# Nanobody edits against the Drosophila phosphatase primo-2

The target was low molecular weight phosphotyrosine protein phosphatase 2 (primo-2) from Drosophila melanogaster. Its binding site lay mostly on loops that displayed aromatic side chains among histidines and acidic residues.

Target sequence: MGKRSQKSSVLMVCVGNLCRSPIAEAVMRDLVARAGLQGEWHVESAGIEDWHSGHQPDERALNVLARHNIEYNGKARVLAPEDFLEFDYIFAMDLSNLAALRRMAPKGTTAKLLILGNFGLKPDERIIEDPYYDIGEASFEEIYRQCSIACRNFLKQARLKQIM

Starting nanobody (VHH) sequence: EVQLVESGGGLVQPGGSLTLSCAASGSTVRIYALAWYRQAPGKKRELVAGHTYSGGTKYADSVKGRFTISRDNAKNSVYLQMNSLRAEDTAVYYCAAHTQSEPHGQTDYWGQGTLVTVSS

Numbering runs sequentially along each chain and follows no antibody scheme. All structures and outcomes here were computed, with no affinity measurements behind them.

## Trial 1: lysine in place of Tyr53

In the starting design, Tyr53 of the binder's CDR2 rested against the target's Trp51. With lysine there, predicted binding went down sharply. The complex could not be modelled with confidence, so no new contacts could be assigned. A flexible, charged chain may have been a poor substitute for tyrosine beside an indole ring. The edit was dropped.

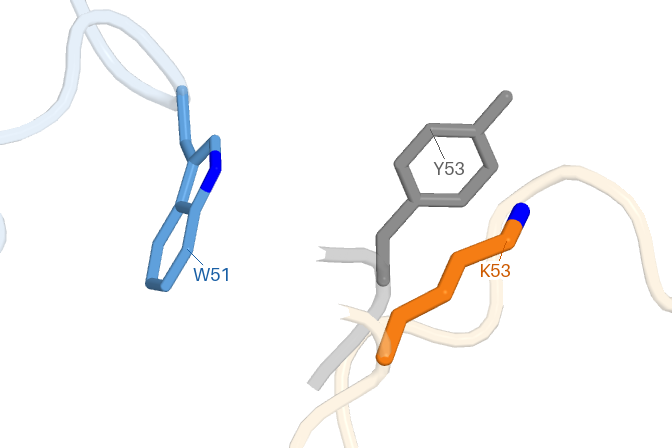
Lysine (orange) in place of Tyr53 (gray), with the target's Trp51 (blue). Only one of the repeated predictions is pictured each time, with dashes for its possible hydrogen bonds; only those that persist from model to model count as bonds in the text.

## Trial 2: methionine in place of Ala33, phenylalanine in place of Tyr53

Ala33 in CDR1 sat against target Tyr132 and Tyr133, while binder Tyr53 met target Trp51. The variant behaved in the prediction as a severely compromised binder and was set aside. It had no reliable placement on the target. Methionine might have crowded the target's tyrosines, but its effect could not be separated from removal of the Tyr53 hydroxyl.

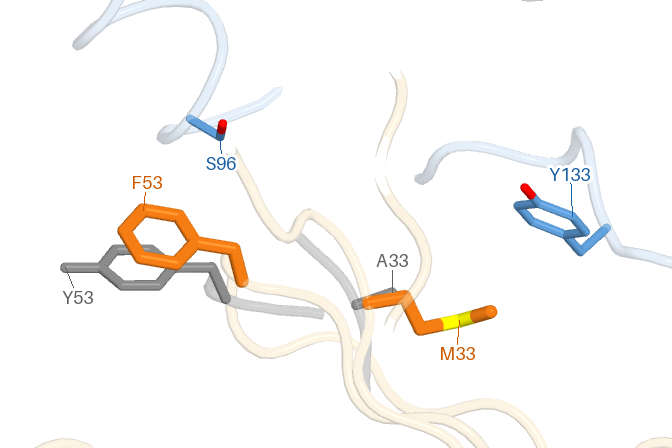
Methionine in place of Ala33 and phenylalanine in place of Tyr53, with target Ser96 and Tyr133 and the old binder overlaid on the new pose.

## Trial 3: methionine in place of Thr52

Thr52 in CDR2 only grazed target Tyr133. Relative to the current lead, the methionine variant was predicted to bind about the same. Methionine also just brushed that ring, and binder Ser54 lost its hydrogen bond to target Glu49. The extra length apparently found nothing useful to touch, and threonine stayed.

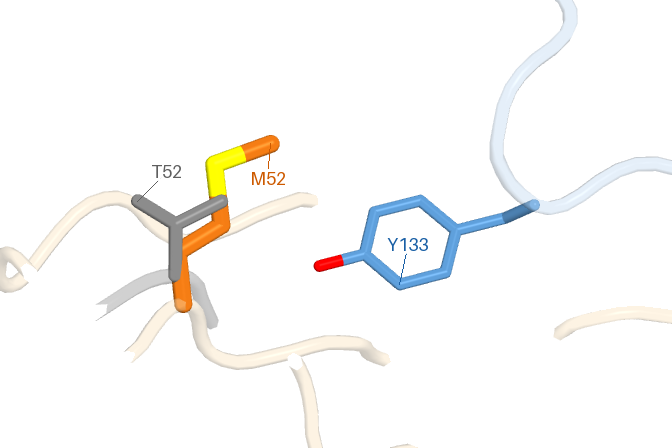
Methionine in place of Thr52, with target Tyr133.

## Trial 4: leucine in place of Gly50, phenylalanine in place of Tyr53

Both positions lay in CDR2, where Gly50 made glancing contact with target Tyr133 and Tyr53 leaned on target Trp51. Together the edits greatly weakened computed binding, and neither was kept. No dependable pose emerged. Leucine may have needed more room than glycine left, though either edit could have been responsible.

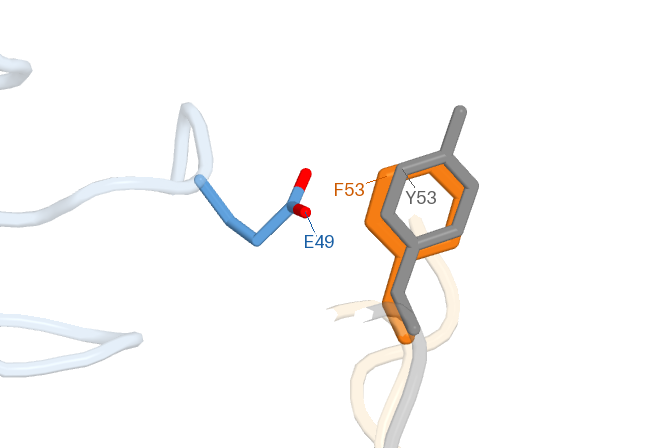
Phenylalanine in place of Tyr53, with target Glu49 and the old binder overlaid on the new pose.

## Trial 5: tyrosine in place of Gln100

Gln100 in CDR3 lay against target His52 and His55 and hydrogen-bonded to the former. With tyrosine, predicted binding went up, and this variant became the current lead. The new residue packed against target His55 and Gln56 and hydrogen-bonded to the Gln56 backbone. A broad, rigid ring with a polar tip probably suited this loop better than a flexible amide.

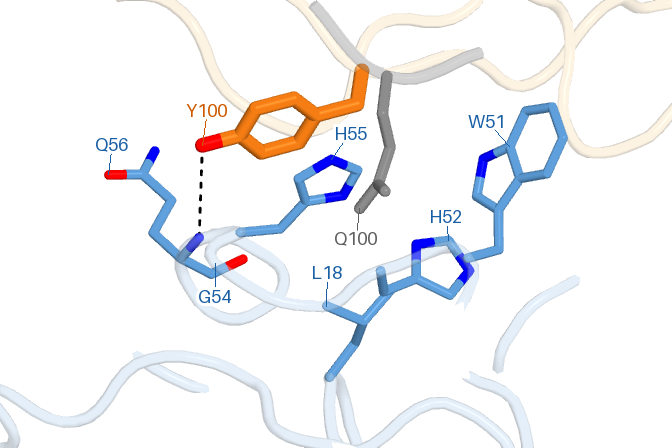
Tyrosine in place of Gln100, with target Trp51, His52, His55 and Gln56.

## Trial 6: phenylalanine in place of Tyr53

This edit removed only the hydroxyl from the CDR2 ring that touched target Trp51. The variant was modelled as a far poorer binder and was discarded. Its position on the target became uncertain. The hydroxyl therefore seemed important, although the packing contact did not explain why. Its loss might also have been enough to account for trials 2 and 4.

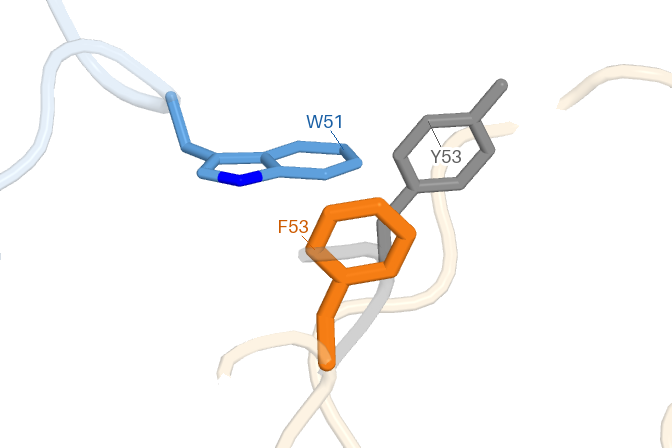
Phenylalanine in place of Tyr53, with target Trp51.

## Trial 7: isoleucine in place of Gln106

Gln106 in CDR3 touched target Asp58 and hydrogen-bonded to target Tyr132. Relative to the current lead, the isoleucine variant was expected to bind worse, so glutamine remained. Isoleucine reached target Leu18 and Asp58, but the hydrogen bond disappeared. Binder Tyr32 also stopped packing against target His52, as did binder Tyr37 against target Tyr133. Hydrophobic contact apparently did not make up for a polar anchor.

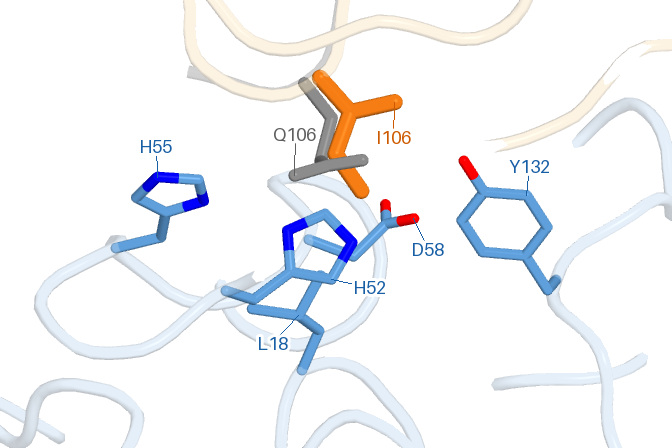
Isoleucine in place of Gln106, with target Leu18, Asp58 and Tyr132.

## Trial 8: histidine in place of Gln106

The same glutamine, with its contacts to target Asp58 and Tyr132, was exchanged for a polar ring. Predicted binding stayed put, and the edit was not adopted. Histidine lay against target Leu18, Gln56 and Asp58 and hydrogen-bonded to the Gln56 backbone. One hydrogen bond had plausibly been traded for another of similar worth.

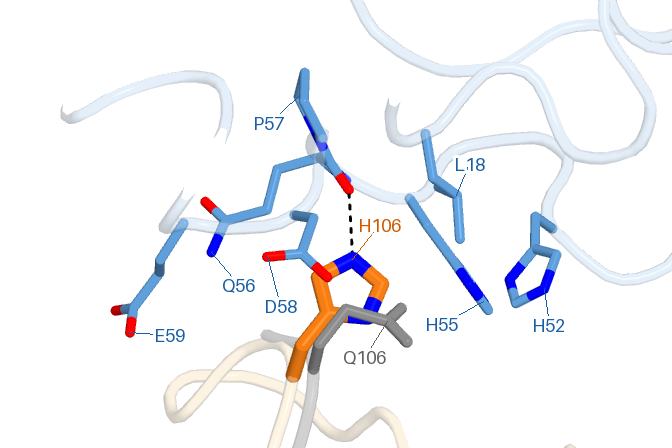
Histidine in place of Gln106, with target Leu18, Gln56 and Asp58.

## Trial 9: arginine in place of Gln106

Here a longer, positively charged side chain replaced the glutamine beside target Asp58 and Tyr132. The variant behaved computationally as an improved binder and became the current lead. Arginine packed against both residues, formed a salt bridge with Asp58 and hydrogen-bonded to the Tyr132 backbone. These gains likely outweighed the nearby positive charge of target Arg60 and the loss of packing between binder Tyr37 and target Tyr133.

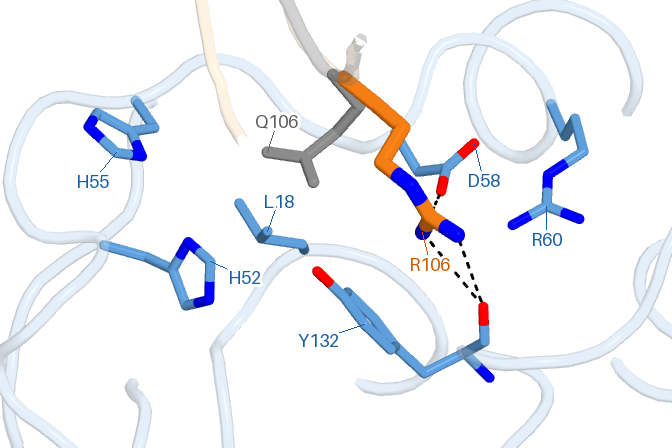
Arginine in place of Gln106, with target Asp58, Arg60 and Tyr132.

## Trial 10: lysine in place of Gly56, methionine in place of Arg106

Gly56 in CDR2 had no consistent partner, whereas Arg106 held target Asp58 and Tyr132. The pair of edits weakened predicted binding drastically and was rejected. The model offered no trustworthy arrangement of the complex. Methionine's inability to form the salt bridge was a plausible cause, but lysine's contribution was not isolated.

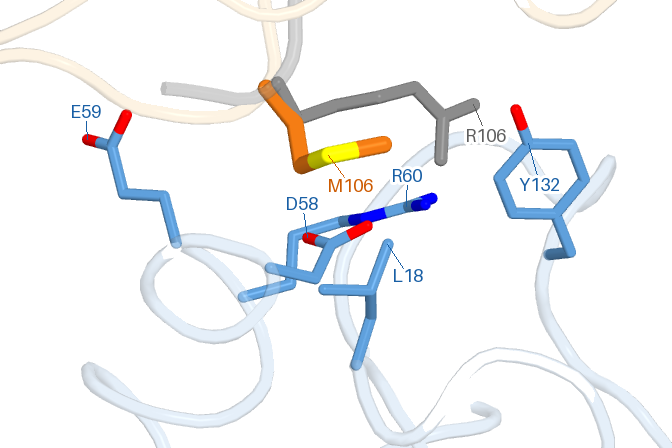
Methionine in place of Arg106, with target Asp58, Arg60 and Tyr132.

## Trial 11: valine in place of Arg30, glutamine in place of Tyr100

Arg30 in CDR1 lay on target Trp51, and Tyr100 engaged target His55 and the Gln56 backbone. Computed binding went down, leaving the current lead unchanged. Valine still touched Trp51, while glutamine met target His52 and His55 without the backbone bond. Elsewhere, binder Ala33 and Glu102 gained packing, but binder Lys58 lost its bond to target Asp130 and Arg106 its packing against target Asp58. Reversing the edit from trial 5 probably contributed, while valine's effect remained unknown.

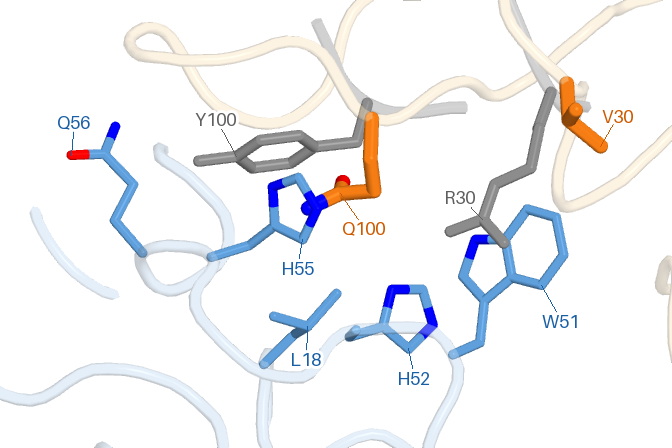
Glutamine in place of Tyr100 and valine in place of Arg30, with target Trp51, His52, His55 and Gln56.

## Trial 12: glutamine in place of Gly56, tyrosine in place of His98

Gly56 made no lasting contact, and His98 in CDR3 nestled against target Tyr132 and Tyr133. Relative to the current lead, the variant was predicted to bind worse and was not retained. Glutamine hydrogen-bonded to target Glu49, and tyrosine kept both aromatic partners. Binder Tyr37 and Pro103 gained contacts, while Arg106 lost packing against target Asp58. The larger ring may have shifted CDR3, but the contacts gave no clear explanation.

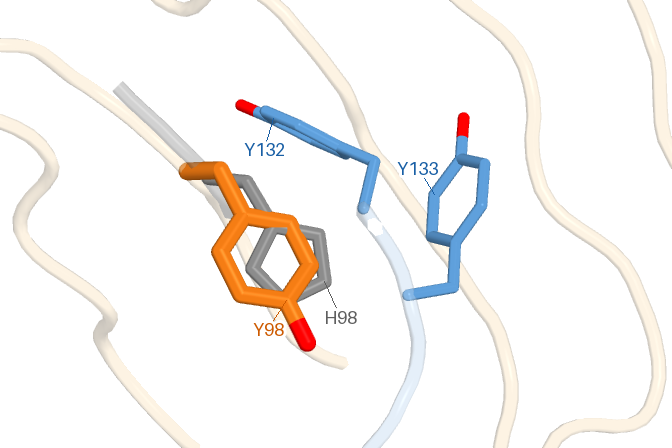
Tyrosine in place of His98, with target Tyr132 and Tyr133.

## Trial 13: isoleucine in place of His51, arginine in place of Gly56

In CDR2, His51 hydrogen-bonded through its backbone to target Tyr133, and Gly56 lacked a steady partner. The edits slightly improved modelled binding, and both were carried forward. Isoleucine preserved the backbone bond, and arginine formed a salt bridge with target Glu49. Binder Ser54 lost its bond to that glutamate, while binder Tyr37 regained packing against target Tyr133. The charge pair may have helped, although neither edit was tested alone.

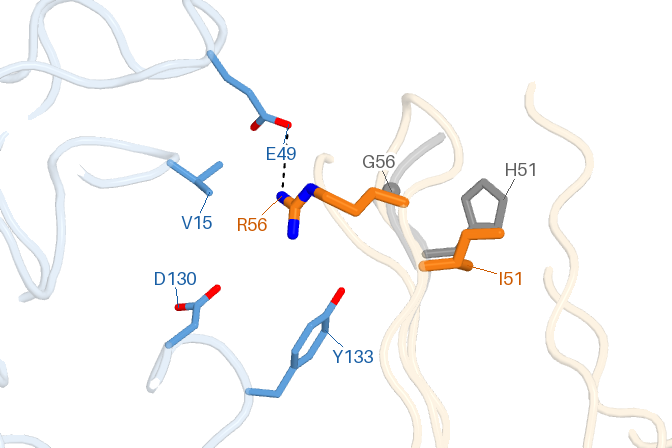
Isoleucine in place of His51 and arginine in place of Gly56, with target Val15, Glu49, Asp130 and Tyr133.

## Trial 14: methionine in place of Gly50

Gly50 in CDR2 scarcely met target Tyr133. With methionine, predicted binding fell steeply, and glycine was kept. The binder could no longer be placed confidently. The position probably lacked room for a large side chain or depended on glycine's backbone freedom.

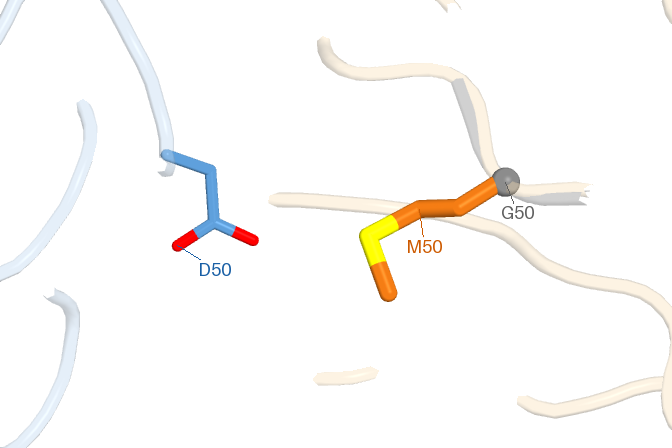
Methionine in place of Gly50, with target Asp50 and the old binder overlaid on the new pose.

## The design with Ile51, Arg56, Tyr100 and Arg106

The best design overall came from trial 13 and included the edits from trials 5 and 9. It was predicted to bind far better than the start, with a confidently modelled interface.

Final sequence: EVQLVESGGGLVQPGGSLTLSCAASGSTVRIYALAWYRQAPGKKRELVAGITYSGRTKYADSVKGRFTISRDNAKNSVYLQMNSLRAEDTAVYYCAAHTYSEPHGRTDYWGQGTLVTVSS

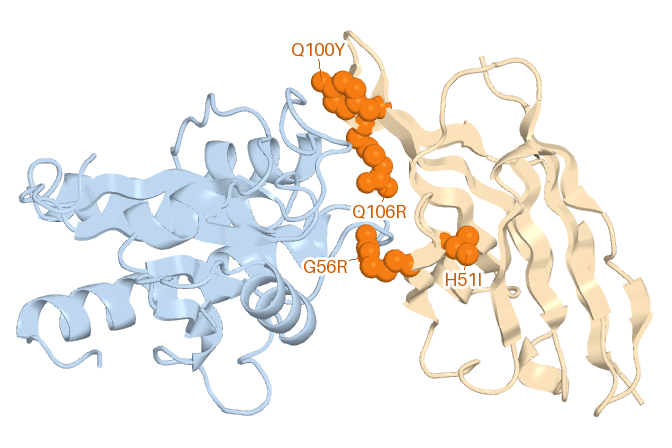
The whole final complex, with the target pale blue, the binder pale orange and side chains that differ from the start as orange spheres.

## What the target wanted from a binder

The predictions favored a binder that surrounded target Tyr132 and Tyr133. Binder Tyr32, Ala33, Ala35, Tyr37, Leu47, Lys58 and His98 supplied the packing, and the backbone at position 51 added a hydrogen bond. Framework residues Tyr37 and Arg45 covered target Ile135.

Around that core, they favored tyrosine at binder position 100, against target His55 and Gln56, and arginine at 106, paired with target Asp58. Arginine at 56, facing target Glu49, had weaker support and was tested only alongside isoleucine at 51.

They disfavored bulk at binder position 50, a hydrophobic side chain at 106, and either lysine or phenylalanine at 53. Gly50 and Tyr53 were best left alone even though neither was among the final design's main contacts, so sparse contact was a poor guide to which residues could safely change.